The starting design was a nanobody against the bacterial Clp protease adapter protein ClpS, modelled with its CDR3 between a loop and a helix of the target. All structures here were computed, and each outcome is a prediction about binding rather than a measurement.

Target sequence: MSKQNLEEIIQTGIADTELSTEISTAIKRPRKYKVLLLNDDYTPMDFVVEVLKHFFHLNEEVAIQVMLQVHFQGKGVCGVFTRDIAETKVALVNEYARMNQHPLLSSMEPE

Starting nanobody: QVQLQESGGGLVQPGGSLRLSCAASGFIIKNSMMSWVRQAPGEGREWVSVIMAGSDSTYYVDSVKGRFTIARDNVKNTLYLLMDSLKSDDTAVYYCAKDDGPGRLSGPKYWGQGTQVTVSS

Predicted starting complex, target first:
Amino acid sequence: MSKQNLEEIIQTGIADTELSTEISTAIKRPRKYKVLLLNDDYTPMDFVVEVLKHFFHLNEEVAIQVMLQVHFQGKGVCGVFTRDIAETKVALVNEYARMNQHPLLSSMEPE
Amino acid sequence: QVQLQESGGGLVQPGGSLRLSCAASGFIIKNSMMSWVRQAPGEGREWVSVIMAGSDSTYYVDSVKGRFTIARDNVKNTLYLLMDSLKSDDTAVYYCAKDDGPGRLSGPKYWGQGTQVTVSS
């Protein structure tokens, strides 16, 4: 449920008890998201390892294993985060890749 | 022309051992990242082990660490997978694979035809 939908519910004046319960339930159980990297024909493997170490704080061995997952299976999970953190990680990785002239793509999906 | 030909698969009991070989031609095996990839019935391909170009650094998927060893013989231009303590979950077709040139994130470009490993309980 997006923040816009919650604000609309509040503004419509739904009964305080029912609205409060729904808002509390949504806030208490934040949805988690996988952040992914996707393979392509041009991005160097070493760049992917650097991205994994820098943005996801993986040690070198784990970063290489995630890179190999991306390389062999088309995508790999970099980590699991709340929505706001996942969106930030995706944006930072994609910006960094473009600054370095690589087509590497990060995305996110619900866990 | 790059060619990879696997051999050494077969039927083995749990706890047994096999050595897979991959004869490479058309390139110098030391200069490429080489890998073993397996595919169990009804499943997608799973990378098993990798040996890096030049450095001989090796990597393994967690399920085979301590049981499998990847190696290459640069004189014979041949890649090996030594498999020990085999389990029924290791049953799969095993492929030898070569990456292209500069180590791009594209997945392996060249594949052998595979060799069947069957671990029957």
């Amino acid at each position: 449920m997006s923040k816009q939908n919650l604000e609309e519910i509040i503004q419509t004046g739904i009964a305080d008890t029912e609205l409060s319960t729904e808002i509390s339930t949504a806030i208490k159980r934040p949805r988690k998201y996988k952040v992914l990297l996707l393979n392509d024909d041009y991005t160097p493997m070493d760049f992917v390892v650097e991205v994994l170490k820098h943005f996801f704080h993986l040690n070198e061995e784990v970063a290489i294993q995630v890179m190999l997952q991306v390389h062999f299976q088309g995508k790999g999970v970099c980590g699991v985060f709340t929505r706001d953190i996942a969106e930030t990680k995706v944006a930072l990785v994609n910006e960094y890749a473009r600054m370095n002239q690589h087509p590497l793509l990060s995305s996110m999906e619900p866990e | 022309q790059v060619q990879l030909q696997e051999s050494g698969g077969g039927l083995v009991q749990p706890g047994g051992s096999l050595r897979l070989s991959c004869a490479a031609s058309g390139f110098i095996i030391k200069n490429s990242m080489m890998s073993w990839v397996r595919q169990a019935p009804g499943e997608g391909r799973e990378w098993v082990s990798v040996i890096m170009a030049g450095s001989d650094s090796t990597y393994y998927v967690d399920s085979v660490k301590g049981r499998f060893t990847i190696a290459r013989d640069n004189v014979k231009n041949t890649l090996y997978l030594l498999m020990d303590s085999l389990k029924s979950d290791d049953t799969a077709v095993y492929y030898c694979a070569k990456d292209d040139g500069p180590g791009r994130l594209s997945g392996p470009k060249y594949w052998g035809q595979g060799t069947q490993v069957t671990v029957s309980s």

Numbering is sequential along each chain, and residues are the nanobody's unless marked as the target's. CDR3 made backbone hydrogen bonds to target D40, T43, M45 and H71, tucking L105 into a pocket that included target V48, M67 and V70. S35, V37, W47, V50 and P108 surrounded target F72, while Y59 lay on target I64 and L68.

## Variant 1: S35->Y

S35->Y in CDR1 decreased predicted affinity. Tyrosine kept serine's contact with target F72 and reached target H71, but D99 lost its hydrogen bond to that histidine, and V50 and Y59 lost some packing. The ring probably crowded its neighbours.

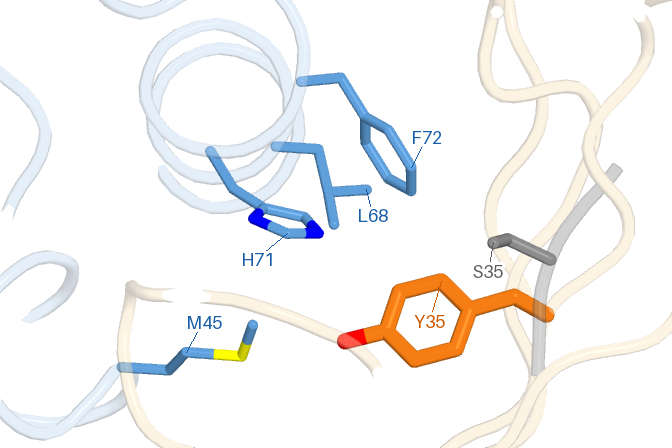
S35->Y near target H71 and F72, with the old side chain gray, the new one orange and target residues blue. Throughout, dashed lines are the polar contacts of just the one model drawn; the text counts only contacts that most of the models share.

## Variant 2: V50->W

V50->W in CDR2 was predicted to be severely damaging. Valine had touched target L68 and F72, whereas the variant could not be placed reliably. Tryptophan may be too large for this space.

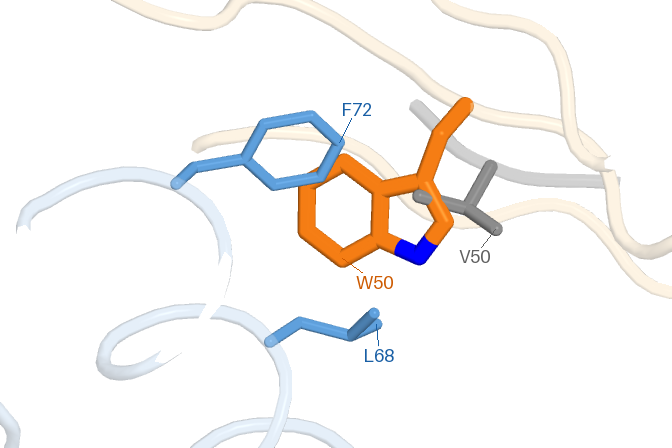
V50->W beside target L68 and F72.

## Variant 3: L105->H/P108->F

Predicted affinity fell with L105->H/P108->F in CDR3. The more polar histidine gave up leucine's pocket, making only a backbone bond to target M45. Phenylalanine kept proline's contact with target F72 and added target M45 and H71, but the nanobody shifted, and S35, V50 and Y59 lost packing.

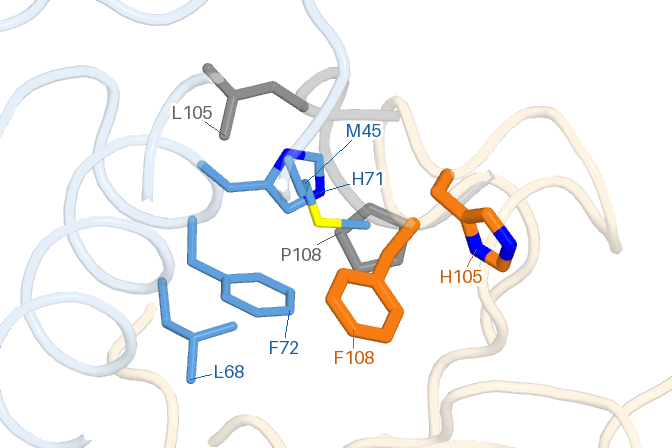
L105->H/P108->F near target M45, H71 and F72, with the old binder laid onto the new pose.

## Variant 4: Y59->A

Y59->A in CDR2 sharply decreased predicted affinity. It removed the ring covering target I64 and L68, and no dependable pose emerged, suggesting that this hydrophobic patch needs a broad partner.

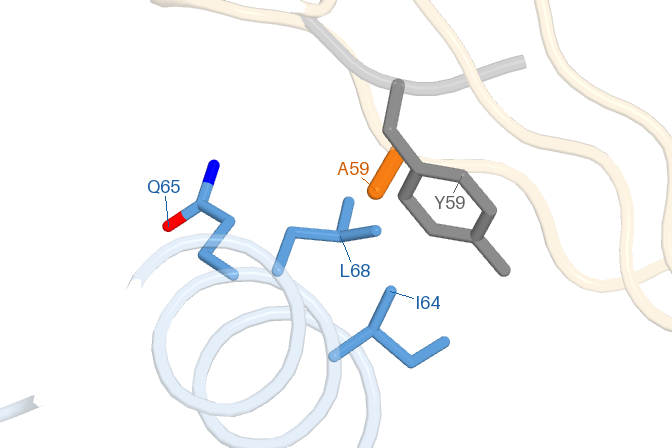
Y59->A beside target I64, Q65 and L68.

## Variant 5: R104->I/P108->L

The CDR3 pair R104->I/P108->L was predicted to be very damaging. Arginine had rested on target Y42 and bonded to its backbone, while proline touched target F72. Isoleucine's side chain cannot make that bond, but the pose was uncertain and neither substitution can be blamed alone.

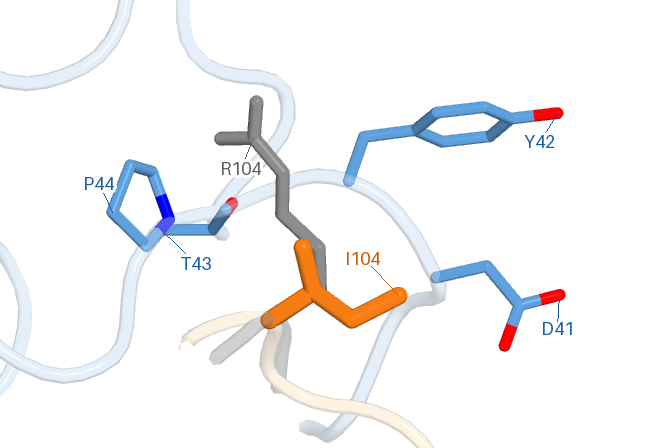
R104->I beside target D41 to P44.

## Variant 6: S35->N/Y59->L

A large decrease in predicted affinity followed S35->N/Y59->L. The old residues had met target F72, I64 and L68. The variant had no trustworthy placement, leaving the cause unresolved.

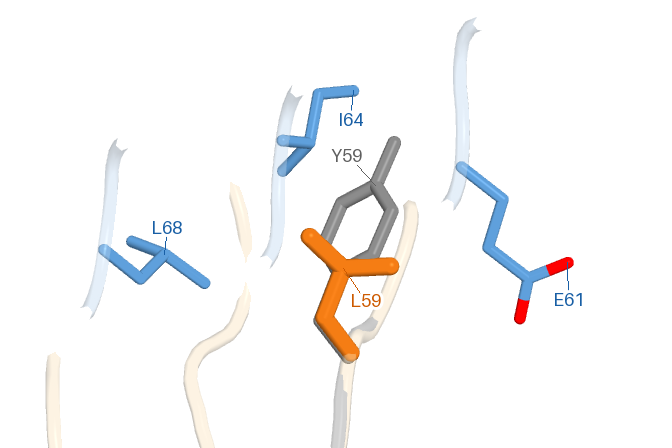
Y59->L near target E61, I64 and L68, with the variant laid onto the earlier pose.

## Variant 7: L105->M/P108->R

L105->M/P108->R increased predicted affinity and replaced the starting design as the template for further substitutions. Methionine held the pocket at target V48, M67 and V70 and also reached target M45, perhaps through its flexibility. Arginine lost proline's contact with target F72, while K109 engaged target H71 and F72. The two substitutions' contributions were not separated.

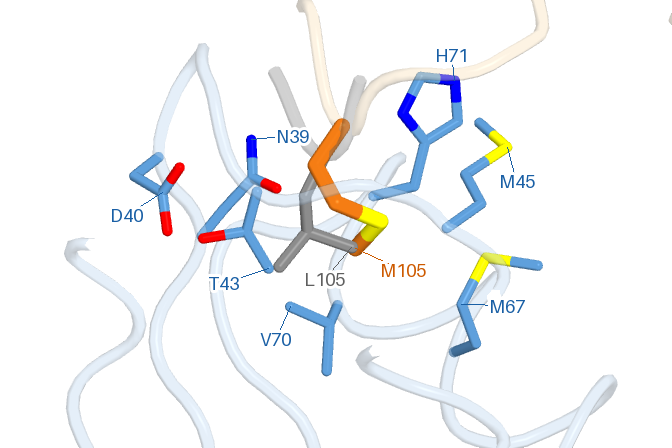
L105->M among target T43, M45, M67, V70 and H71.

## Variant 8: D99->R

D99->R in CDR3 was predicted to be damaging. Arginine lay against target M45 and H71, but the hydrogen bonds from D99 and K109 to that histidine disappeared. A short acceptor seems to suit it better.

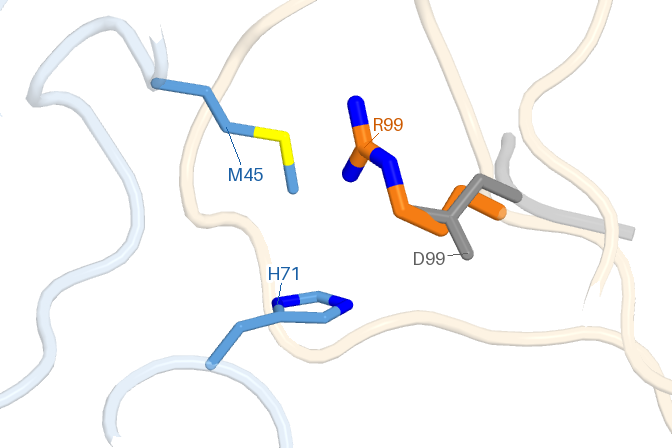
D99->R beside target M45 and H71.

## Variant 9: S106->G

With S106->G in CDR3, predicted affinity increased greatly, and this variant became the template. The backbone kept its bond to target H71 and added bonds to target N39 and D40, plausibly because glycine allows a closer turn. Elsewhere, M33 and V37 gained contact with target F72, and K65 bonded to target Q65.

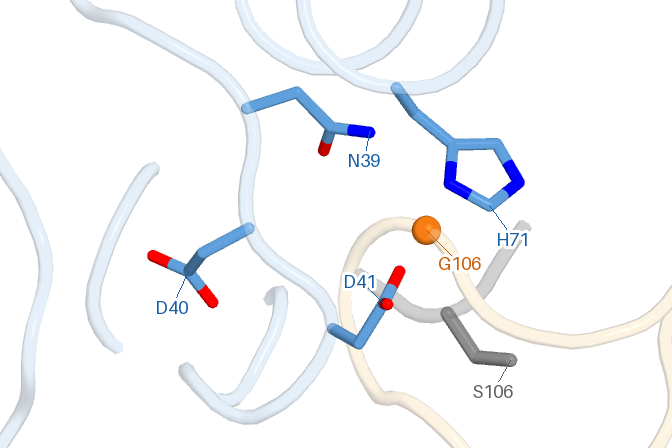
S106->G near target N39, D40, D41 and H71.

## Variant 10: Y59->M

Y59->M lowered predicted affinity steeply. Methionine touched target Q65 and L68 but left target I64, and K65 and D99 lost hydrogen bonds. Hydrophobicity alone apparently could not replace the flat ring.

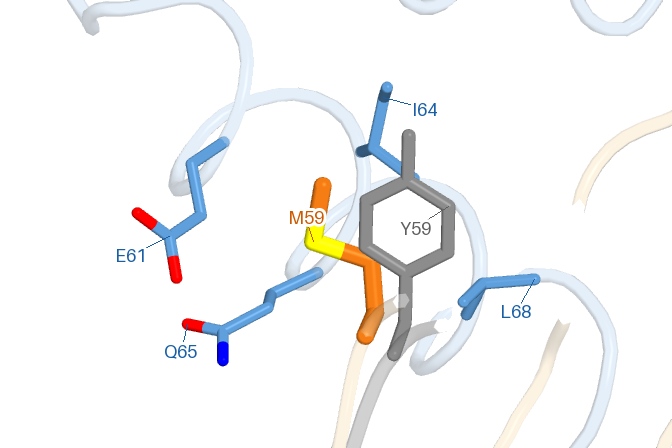
Y59->M beside target I64, Q65 and L68.

## Variant 11: G103->Y/G106->L

G103->Y/G106->L in CDR3 was predicted to be highly damaging. Position 103 kept its backbone bond to target M45, but position 106 traded its bonds to target N39, D40 and H71 for contact with target D41. That points toward the leucine, though it was not tested alone.

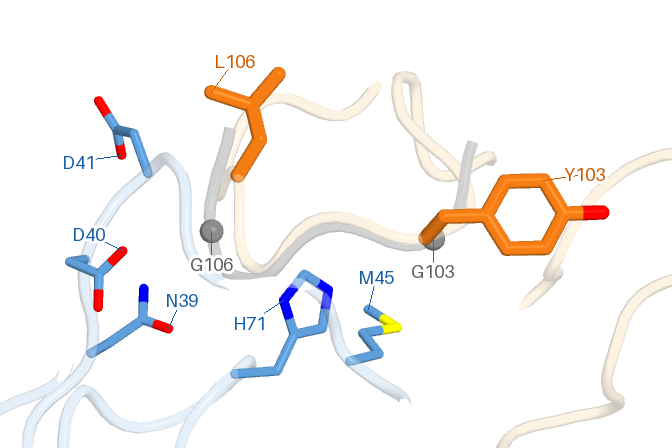
G103->Y/G106->L near target N39, D40, D41, M45 and H71.

## Variant 12: R104->Y/M105->H

Predicted affinity dropped far below the template's with R104->Y/M105->H. Neither new residue found a stable partner, so both the hold on target Y42 and the pocket packing were lost.

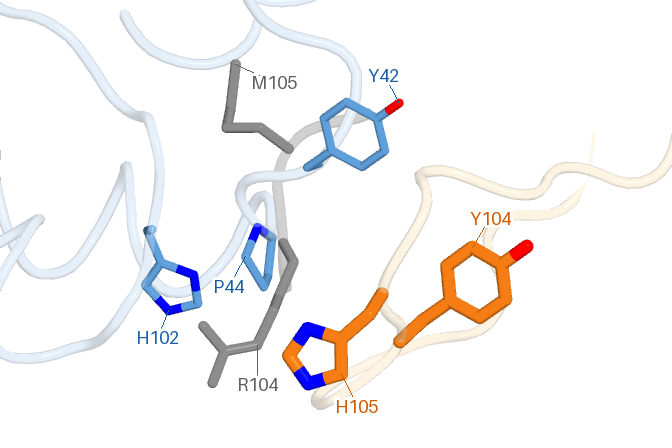
R104->Y/M105->H near target Y42, P44 and H102, with the old binder laid onto the new pose.

## Variant 13: S35->G

S35->G decreased predicted affinity. Serine's contact with target F72 vanished, possibly leaving a gap. New contacts from W111 to target F72 and W47 to target Q69 did not appear to compensate.

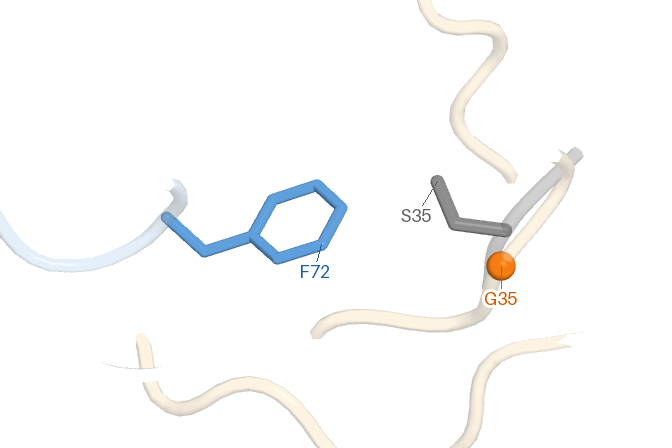
S35->G beside target F72.

## Variant 14: M105->W

For M105->W, the predicted damage was large. Methionine had fitted among target M45, V48, M67 and V70, but the variant yielded no reliable complex. The pocket probably cannot take a bulky, rigid ring.

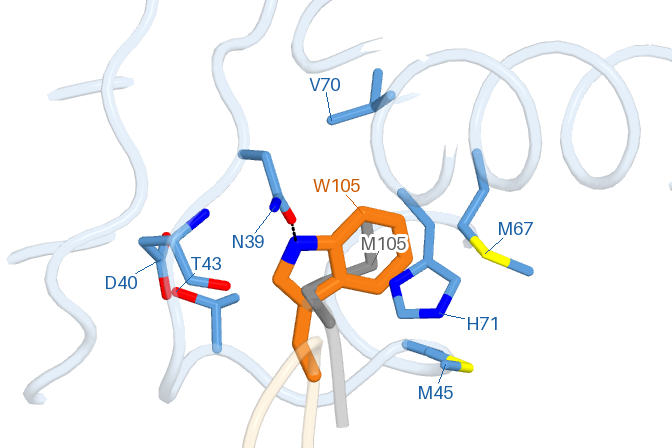
M105->W among target T43, M45, M67, V70 and H71.

## Variant 15: R104->T

Predicted affinity decreased with R104->T. Threonine still touched target Y42, but its hydrogen bond went to the backbone of target D41 instead, and M105 gained a backbone bond to target N39. These contacts do not clearly explain the decrease.

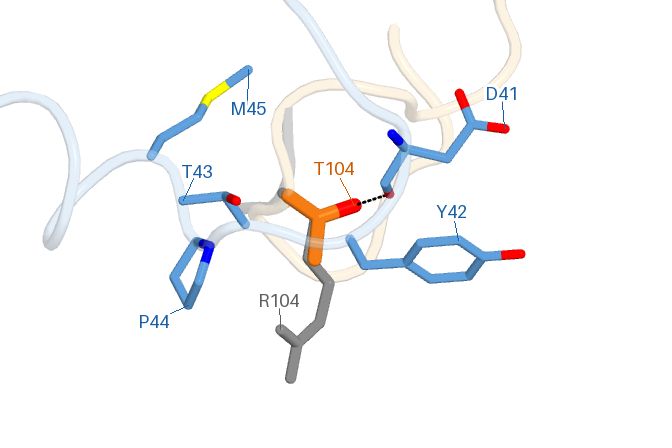
R104->T beside target D41 to M45.

## Variant 16: S35->D

S35->D was predicted to be strongly damaging. Aspartate still met target F72, but V37 lost that contact, W47 left target L68, and K65 lost its bond to target Q65. A charge is probably costly in such nonpolar surroundings.

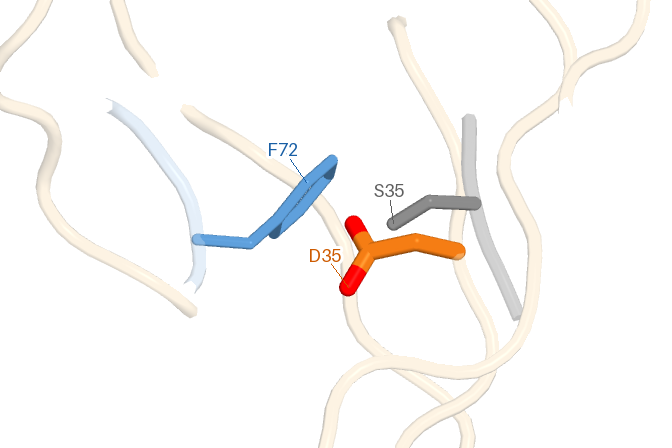
S35->D beside target F72.

## Variant 17: R108->P

R108->P, a return to the starting residue, was predicted to be advantageous and entered the template. Arginine had lacked a lasting partner, whereas proline sat against target F72, and G107 regained its backbone bonds to target H71. Proline's rigidity may have shaped the loop, outweighing the contacts lost by K65 and K109.

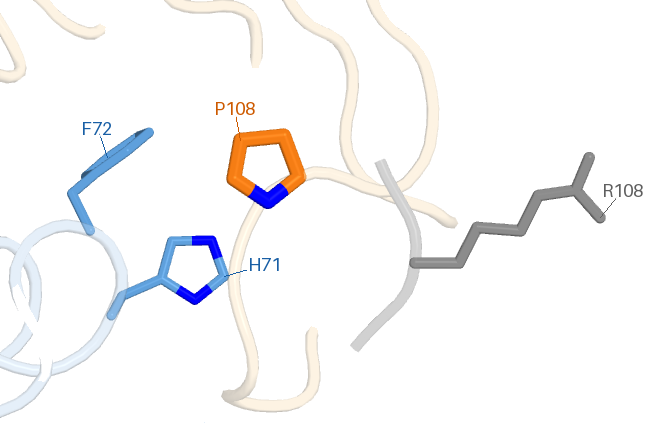
R108->P near target H71 and F72, with the old binder laid onto the new pose.

## Variant 18: Y59->E/R104->S

Y59->E/R104->S greatly decreased predicted affinity. Glutamate retained contact with target I64 and L68 and bonded to target Q65, but serine only grazed the loop that arginine had held. G106 also lost its bonds to target N39 and D40. Either substitution could be responsible.

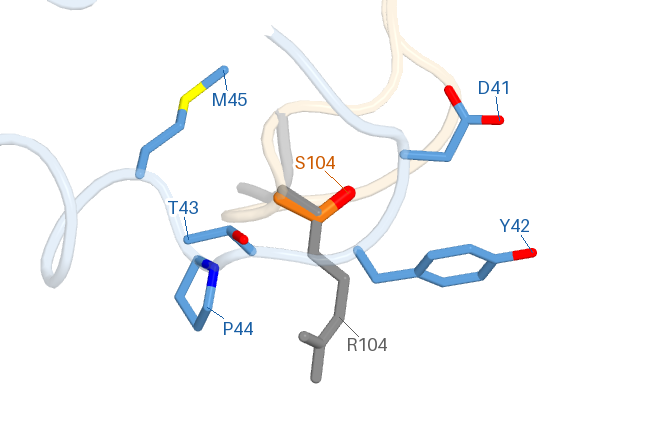
R104->S beside target D41 to M45.

## Variant 19: S35->D

On the template carrying P108, S35->D was predicted to be damaging. Aspartate preserved serine's contact with target F72, while M33, V37 and W47 each lost packing, again suggesting that charge disturbs this cluster.

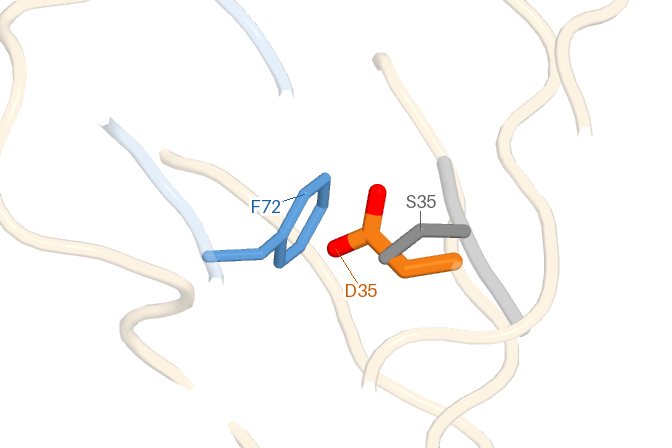
S35->D next to target F72.

## The resulting design

Variant 17 was the best overall. It differed from the start by L105->M/S106->G and had much higher predicted affinity, with a confidently modelled interface.

Final nanobody: QVQLQESGGGLVQPGGSLRLSCAASGFIIKNSMMSWVRQAPGEGREWVSVIMAGSDSTYYVDSVKGRFTIARDNVKNTLYLLMDSLKSDDTAVYYCAKDDGPGRMGGPKYWGQGTQVTVSS

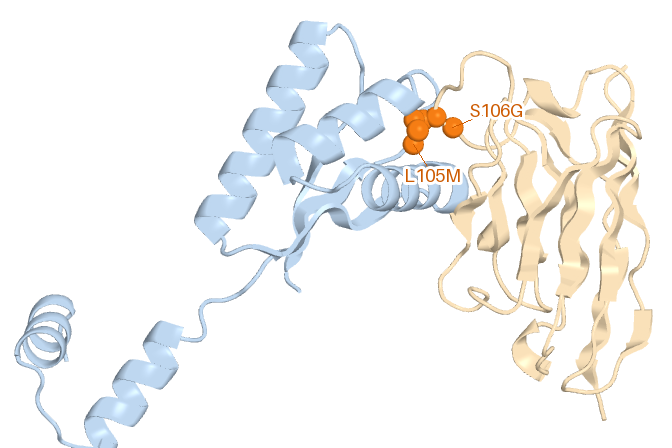
The final complex, with the target pale blue, the binder pale orange and the side chains that differ from the start as orange spheres.

## What ClpS wants from a binder

The predictions favor a CDR3 whose backbone bonds closely to the target's N39 to M45 stretch and H71, with glycine at 106 and proline at 108. The pocket appears to want an aliphatic side chain at 105. Methionine was present in the best design, although it was never compared with leucine alone, and every variant with histidine or tryptophan there fared worse. The preferred polar partners were R104 for target Y42 and D99 for target H71.

Along the helix, the predictions favor tyrosine at 59 over target I64 and L68, and compact S35 and V50 alongside V37 and W47 around target F72. They argue against removing the ring at 59, adding bulk at 35 or 50, and either charging or deleting the small side chain at 35.